Minibinder design against a Kyrpidia spormannii nucleotidyl transferase domain

The target was a polymerase nucleotidyl transferase domain-containing protein from Kyrpidia spormannii, possibly just one domain of it. Its site combined a helical surface, mixing charged and hydrophobic side chains, with a short strand and neighbouring loops.

Target sequence: MAMNSLERLKFFGPRHRTYVCLVLERVQKYYADRLLAFAIYGSYARRENRMNSDLDLLIVLREASIRRERIEEFITEVEMFCESEAQELYEQDGVLCDLSPMLLVEEEALQFQPIYSQI

Starting 91-residue minibinder: MSEEAIKRAKEYLIERIKKAIERLKESPDSKDLFKVYRAYRRALVLMVYENDDYPPEIEAARKRVAKAFLGGKNRADLIKALEDLAEALRQ

In silico complex, binder last:
Amino acid sequence: MAMNSLERLKFFGPRHRTYVCLVLERVQKYYADRLLAFAIYGSYARRENRMNSDLDLLIVLREASIRRERIEEFITEVEMFCESEAQELYEQDGVLCDLSPMLLVEEEALQFQPIYSQI
Amino acid sequence: MSEEAIKRAKEYLIERIKKAIERLKESPDSKDLFKVYRAYRRALVLMVYENDDYPPEIEAARKRVAKAFLGGKNRADLIKALEDLAEALRQ
């Protein structure tokens, strides 16, 4: 896993941890050898996340289509794949974990700094 | 990013908000609430990917929808927040 710090994150219960783990595993499995870098950033990385905080994901790909197609692919293949678990998390535990991916190709990531450099 | 693509994404989002409001007024089931919210959220995410520069009033209205959904066993609050967002988008 590009993230090896899952144990350092703050969760509001076991379903929350399980859902995030499912998402991370699905990203790795789906993008496979296209995946150059993968990280959680933002409030989750700082342990400042609340029950309604977005899960901010940095996903750097070897190659990718135009921006709209990247996000459509993520929605279809990652978000929708995990959606029943997201629904149970919300209904059972009151945790709303919306996914917020930043999908970059390697070239773009070399030019990009601000969001994931904060702790 | 063309201005026409942004306009079409915005119009799509407004239409999905209207459908969400209609569904919320007709459906009693709390399981429908999550599905309605996430369908709206996916339309919102598509619009955000087409347009990097949101007016502050749009961002504020979006946050009120998320807050109403999280706190909301009260469909009226969620409907009001969605109506406010749709109106802000038409400006």

All structures and binding effects here were computed, so they are plausible estimates rather than measurements. The binder met the target mainly through its second helix, with help from its third. Each step applied swaps to the running best, which initially was the starting design. Swaps always refer to binder residues.

Step 1 was Phe34Asn/Phe69Leu. Phe34 had packed against target Glu83, Ala86, Gln87 and Tyr90, and Phe69 against target Tyr90 and Leu96. This form was predicted to grip the target far less tightly. No reliable placement emerged, suggesting that at least one ring was an anchor.

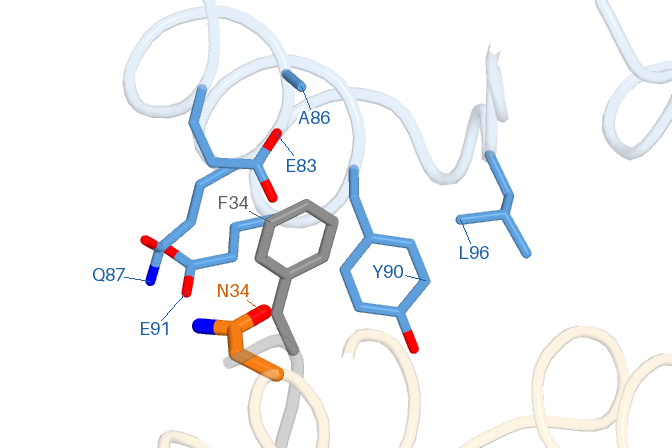
Phe34Asn overlaid on the earlier pose near target Glu83, Ala86, Gln87 and Tyr90, with the old side chain gray, the new one orange and target residues blue. Here and below, any dashes link polar atoms that lie close in one sampled model; the text goes by what most predictions agree on, which may be fewer bonds.

Step 2 was Arg42Lys/Gly72Asp. Arg42 had lain against target Ile75 and Met80 and formed salt bridges with Glu79 and Glu83; loop residue Gly72 grazed target Tyr90. Predicted affinity was reduced. Lys42 kept only Ile75, and Asp72 found no lasting partner. Lysine probably could not span two carboxylates as arginine's broad guanidinium group had.

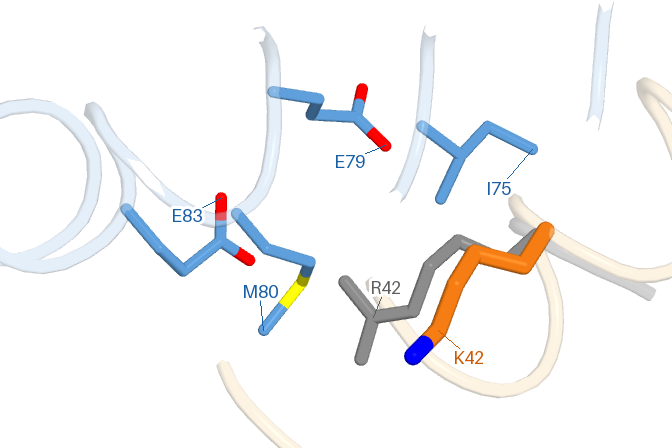
Arg42Lys with target Ile75, Glu79, Met80 and Glu83.

Step 3 was Arg41Asp/Leu70Gln. Arg41 had paired with target Asp54 and Asp98 and hydrogen-bonded to the Leu99 backbone, while Leu70 rested on target Asn52. The binder was then expected to bind more loosely. Gln70 added a hydrogen bond to Asn52, but Asp41 lost the arginine's bonds and sat near Asp98, where repulsion was a likely cost.

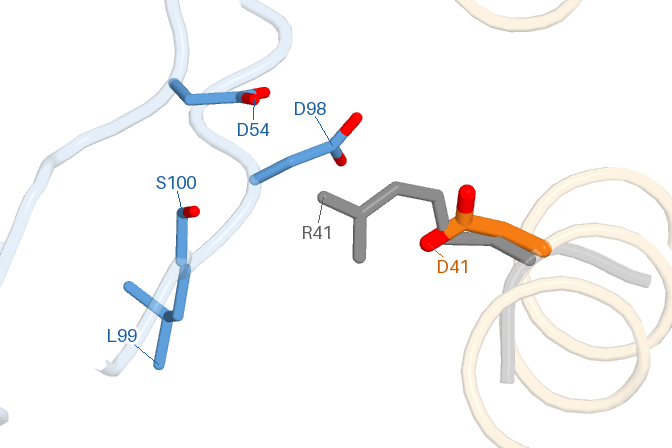
Arg41Asp with target Asp54, Asp98 and Leu99.

Step 4, Arg41Lys/Glu50Leu/Phe69Gln, changed the same arginine, the glutamate paired with target Arg68, and the ring on target Tyr90 and Leu96. The variant's modelled binding fell far short of the running best. The complex could not be placed with confidence, and the loss could not be assigned to any one swap.

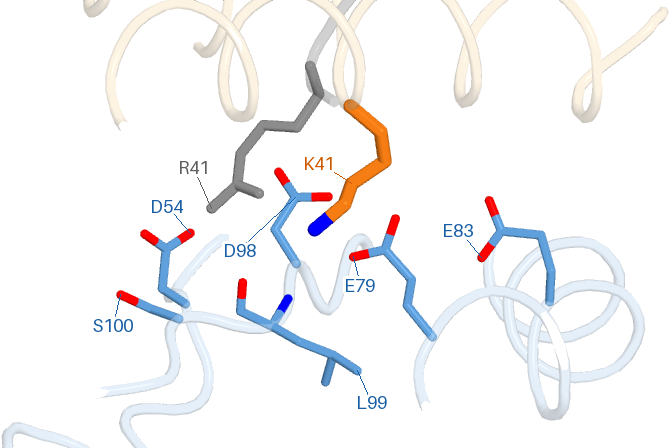
Arg41Lys overlaid on the earlier pose near target Asp54, Asp98 and Leu99.

Step 5 was Leu46Ile/Ala66Ser. Leu46 had touched target Glu72 and Ile75; Ala66 had no regular partner. If tested, this pair should come out ahead of the running best, by the prediction, and it was carried forward. Ile46 packed against target Arg68 and Ile75, and Ser66 hydrogen-bonded to target Asn52. The small hydroxyl may have secured the third helix to that loop, though the repacking could also have helped.

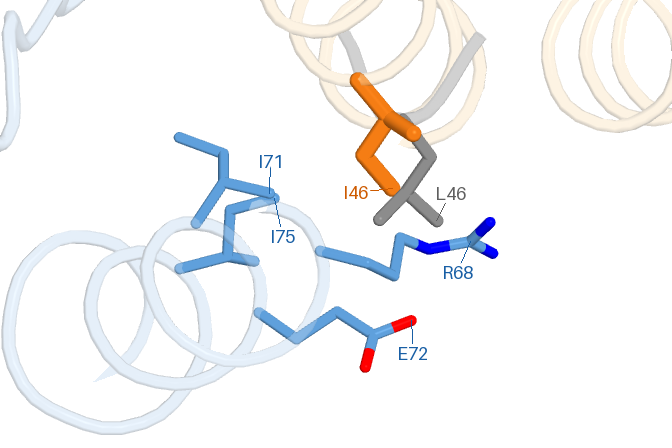
Leu46Ile with target Arg68, Ile71, Glu72 and Ile75.

Step 6 was Tyr12Glu/Lys35Met/Glu50Pro. Tyr12 had been off the interface, while Lys35 and Glu50 only brushed target Gln87 and Arg68, respectively. These swaps lowered predicted affinity sharply. Pro50 held no contact, and neighbouring Tyr49 lost a backbone hydrogen bond to target Arg67. Proline may have distorted the helix end, or losing Tyr12 may have unsettled the fold.

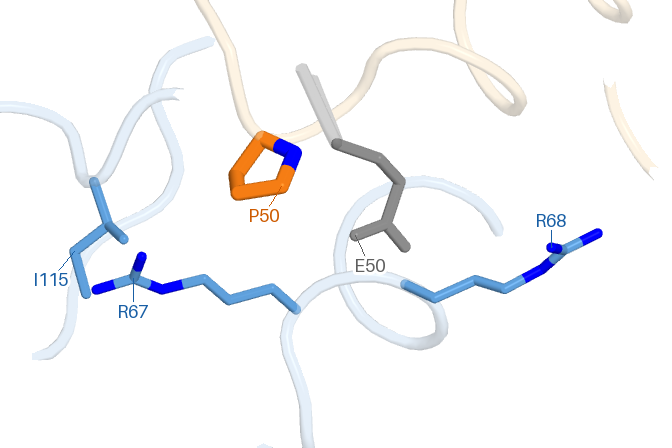
Glu50Pro with target Arg67 and Arg68.

Step 7 was Tyr37His/Leu70Val. Tyr37 had packed on target Leu96 and Asp98, hydrogen-bonding to the latter, and Leu70 now lay on target Met51 and Asn52. This form was computed to grip about as tightly and was not kept. His37 reproduced the tyrosine's contacts, and Val70 added Leu96, so a polar ring and a smaller aliphatic residue appeared adequate.

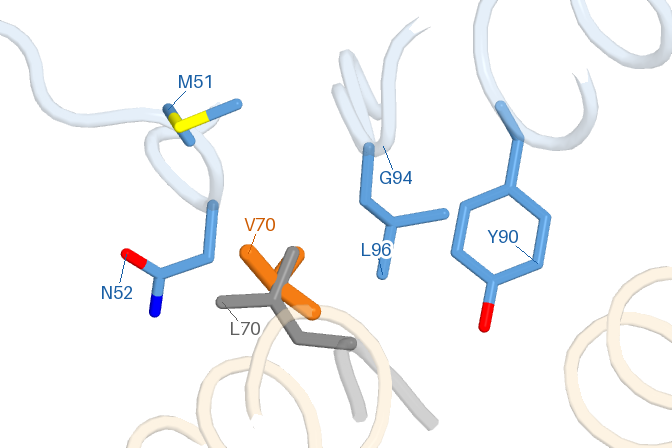
Leu70Val with target Met51, Asn52 and Leu96.

Step 8 was Arg41Tyr/Val45Gln. Arg41 still bridged target Asp54 and Asp98, whereas Val45 touched only target Ile71. Predicted affinity improved, and this became the running best. Tyr41 gave up the salt bridges but kept the packing on Asp98 and the hydrogen bond to the target's Leu99 backbone. Gln45 reached target Ile71 and Ile75 and hydrogen-bonded to Glu79 and that same backbone. A strand's exposed backbone suits such neutral polar groups, and the added bonds plausibly outweighed the lost charge.

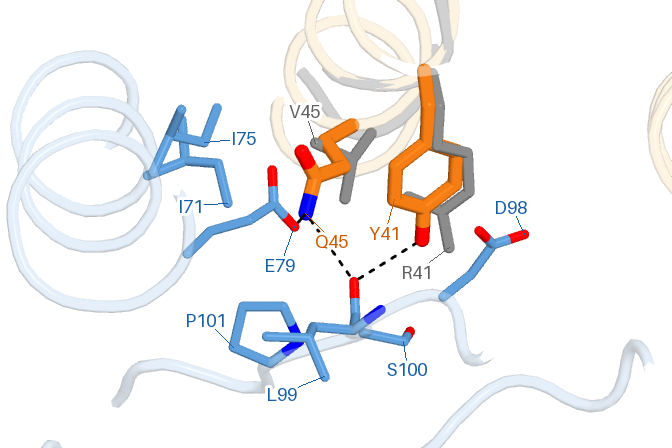
Arg41Tyr/Val45Gln with target Ile71, Ile75, Glu79, Asp98 and Leu99.

Step 9, Gln45Glu/Tyr49Glu, replaced that glutamine and a tyrosine lying on target Arg67, Ile71 and Leu103. The binder was expected to bind much as before, and the running best stood. Glu45 lost its hydrogen bonds and faced the like charge of target Glu79, while Glu49 gained a salt bridge with Arg67. The two effects may have cancelled.

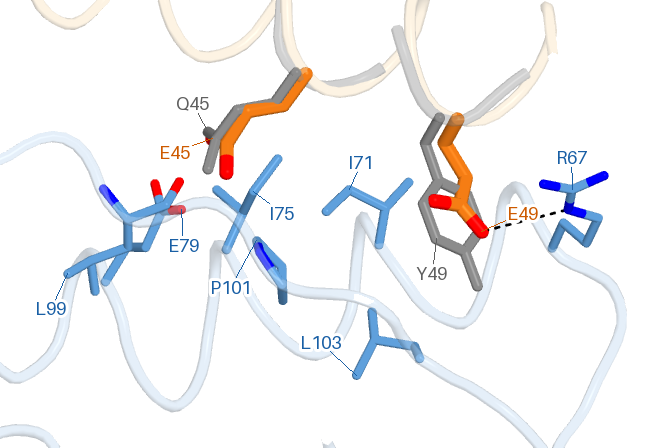
Gln45Glu/Tyr49Glu with target Arg67, Ile71, Glu79 and Leu99.

Step 10 was Arg38Met/Leu70Val. Arg38 had formed a salt bridge with target Glu79, and Leu70 touched target Met51, Asn52 and Val95. Modelled binding paralleled the running best, which stayed. Met38 still packed on Glu79, and Val70 traded Val95 for Leu96. The charge at 38 thus seemed dispensable here.

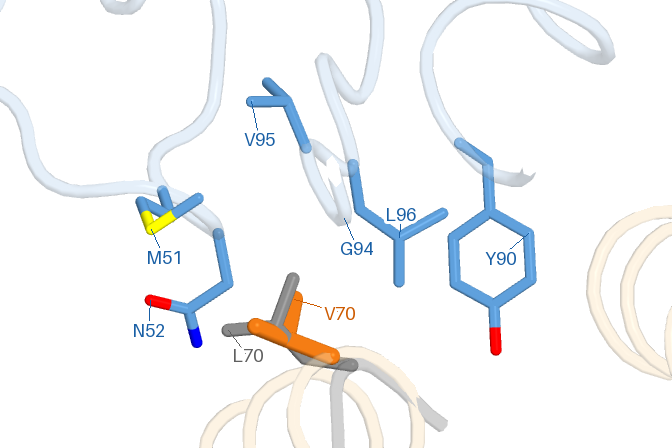
Leu70Val with target Met51, Asn52, Val95 and Leu96.

Step 11, Arg38His/Tyr49Lys, altered the partner of target Glu79 and the ring on target Arg67, Ile71 and Leu103. The prediction put it far behind the running best. The binder shifted: His38 hydrogen-bonded to Glu79, but Lys49 had no stable contact and Gln45 lost its bond to Glu79. A positive charge beside Arg67 may have driven the move.

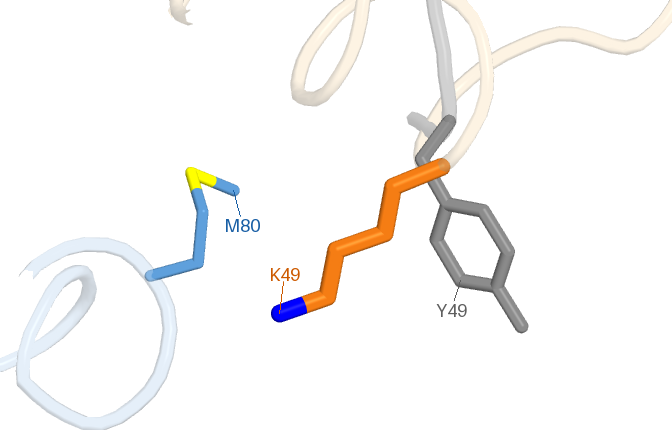
Tyr49Lys and target Met80, with the old binder overlaid on the new pose.

Step 12 was Tyr49Phe/Phe69Tyr. Tyr49 had also hydrogen-bonded to the target's Leu103 backbone, and Phe69's backbone to target Tyr90. The pair cut predicted affinity steeply. Phe49 lost the Leu103 bond but kept its packing, and Tyr69 packed on target Tyr90 and Leu96. These modest changes did not explain so large a drop.

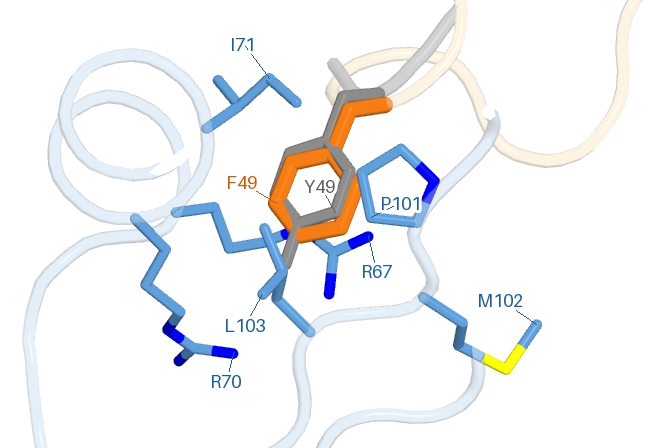
Tyr49Phe with target Arg67, Arg70, Ile71 and Leu103.

Step 13 was Tyr37Leu/Leu70Trp, at the residues facing target Leu96 and Asp98 and the target's Met51, Asn52 and Val95, respectively. This form was predicted to hold on far more weakly. It had no dependable pose. Leucine could not hydrogen-bond to Asp98 as tyrosine and histidine had, and tryptophan may have crowded the loops.

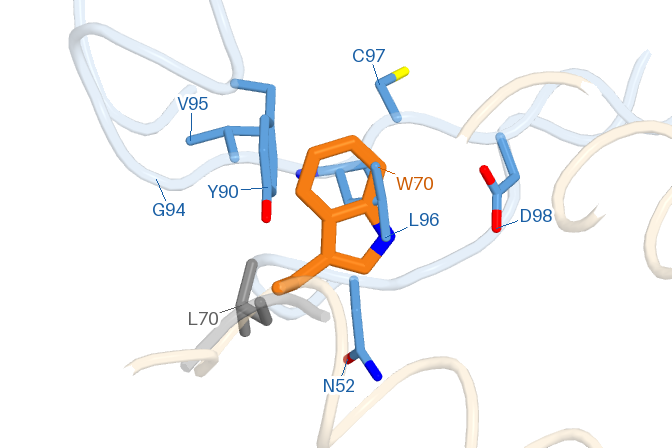
Leu70Trp overlaid on the earlier pose near target Asn52, Val95 and Leu96.

Step 14 was Arg42Lys/Phe69Arg. Arg42 had contacted target Ile75, Met80 and Glu83, and Phe69 target Tyr90. Computed affinity was greatly reduced. The binder moved, leaving Lys42 without a partner while Arg69 paired with target Glu79 and Glu83. Those acids may have drawn the new arginine in at the expense of the original fit.

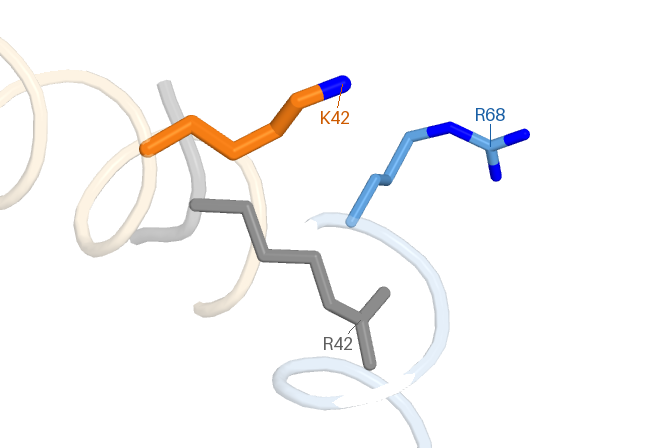
Arg42Lys and target Arg68, with the old binder overlaid on the new pose.

Step 15, Lys18Asp/Ser27Thr, changed a first-helix residue and a loop residue, both off the interface. Binding was expected to stay about the same, and the swaps were not kept. Neither new side chain engaged the target, which probably explained the result.

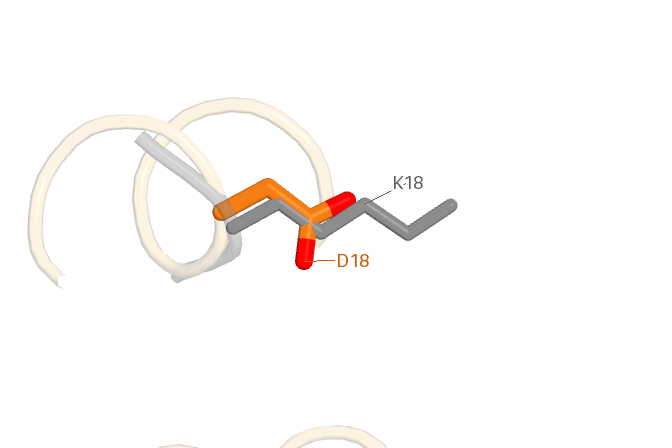
Lys18Asp, with no target residue close enough to draw.

Step 16 was Ser30Lys/Tyr49Ala/Asp52Leu. Ser30 and binder Asp52 had no persistent contacts at this point, while Tyr49 lay on target Arg67, Ile71 and Leu103. The variant's modelled binding outperformed the running best, and it was adopted. Lys30 packed on target Glu91 and hydrogen-bonded to its backbone, Ala49 kept only Ile71, and Leu52 skimmed Arg67. Binder Glu50 also regained target Arg68. Lys30 may have helped by extending the interface, and the ring at 49 appeared unnecessary.

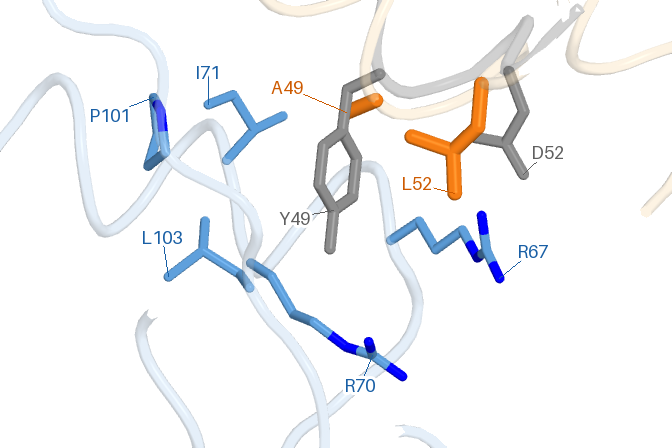
Tyr49Ala/Asp52Leu with target Arg67, Ile71 and Leu103.

Step 17 was Leu33Met/Leu52Asp/Ser66Arg. Leu33 and Leu52 had lightly touched target Tyr90 and Arg67, respectively, and Ser66 was bonded to target Asn52. The prediction placed it behind the running best. Met33 made no contact, Asp52 paired with Arg67, and Arg66 with target Asp54. However, binder Lys63 lost its bridge to Asp54 and Arg38 its bridge to target Glu79, so the new pairs may merely have displaced existing ones.

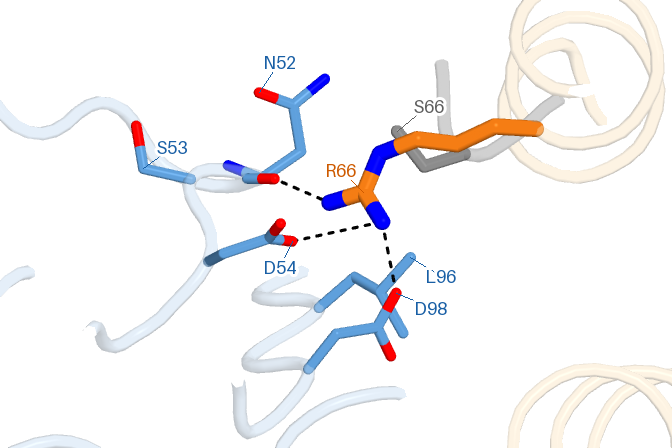
Ser66Arg with target Asn52, Asp54 and Leu96.

The best design overall came from step 16 and carried Ser30Lys/Arg41Tyr/Val45Gln/Leu46Ile/Tyr49Ala/Asp52Leu/Ala66Ser. It was predicted to bind far better than the start, with a confidently modelled interface.

Final sequence: MSEEAIKRAKEYLIERIKKAIERLKESPDKKDLFKVYRAYYRALQIMVAENLDYPPEIEAARKRVSKAFLGGKNRADLIKALEDLAEALRQ

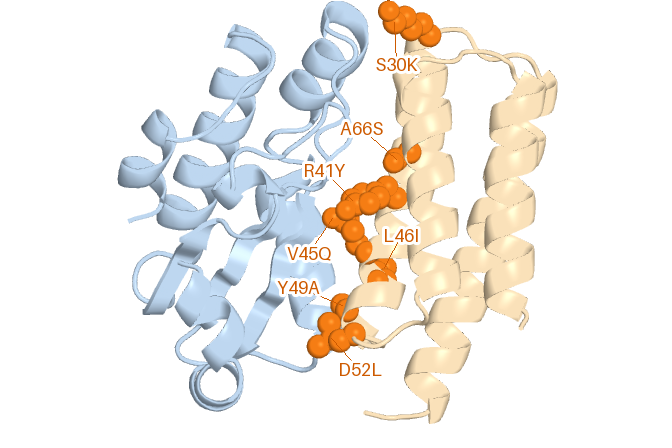
The final complex, with the target pale blue, the binder pale orange and side chains differing from the start as orange spheres.

Although no swap was tried alone, the predictions favored a second helix with Phe34 against target Ala86 and Tyr90, a hydrogen-bonding ring at 37 for target Asp98, and Arg42 beside target Met80 and Glu83. They favored Tyr41 together with Gln45 to meet the target's Leu99 backbone, with Ile46 near target Arg68 and Lys30 at target Glu91. On the third helix, they favored Ser66 for target Asn52, phenylalanine at 69, and leucine or valine at 70. Position 38 accepted methionine, and 49 alanine or glutamate.

The predictions disfavored designs with aspartate at 41, lysine at 41, 42 or 49, leucine at 37, proline at 50, arginine at 66, tryptophan at 70, or any tested replacement of Phe34 or Phe69. Close packing and well-placed hydrogen bonds appeared to matter more than adding salt bridges.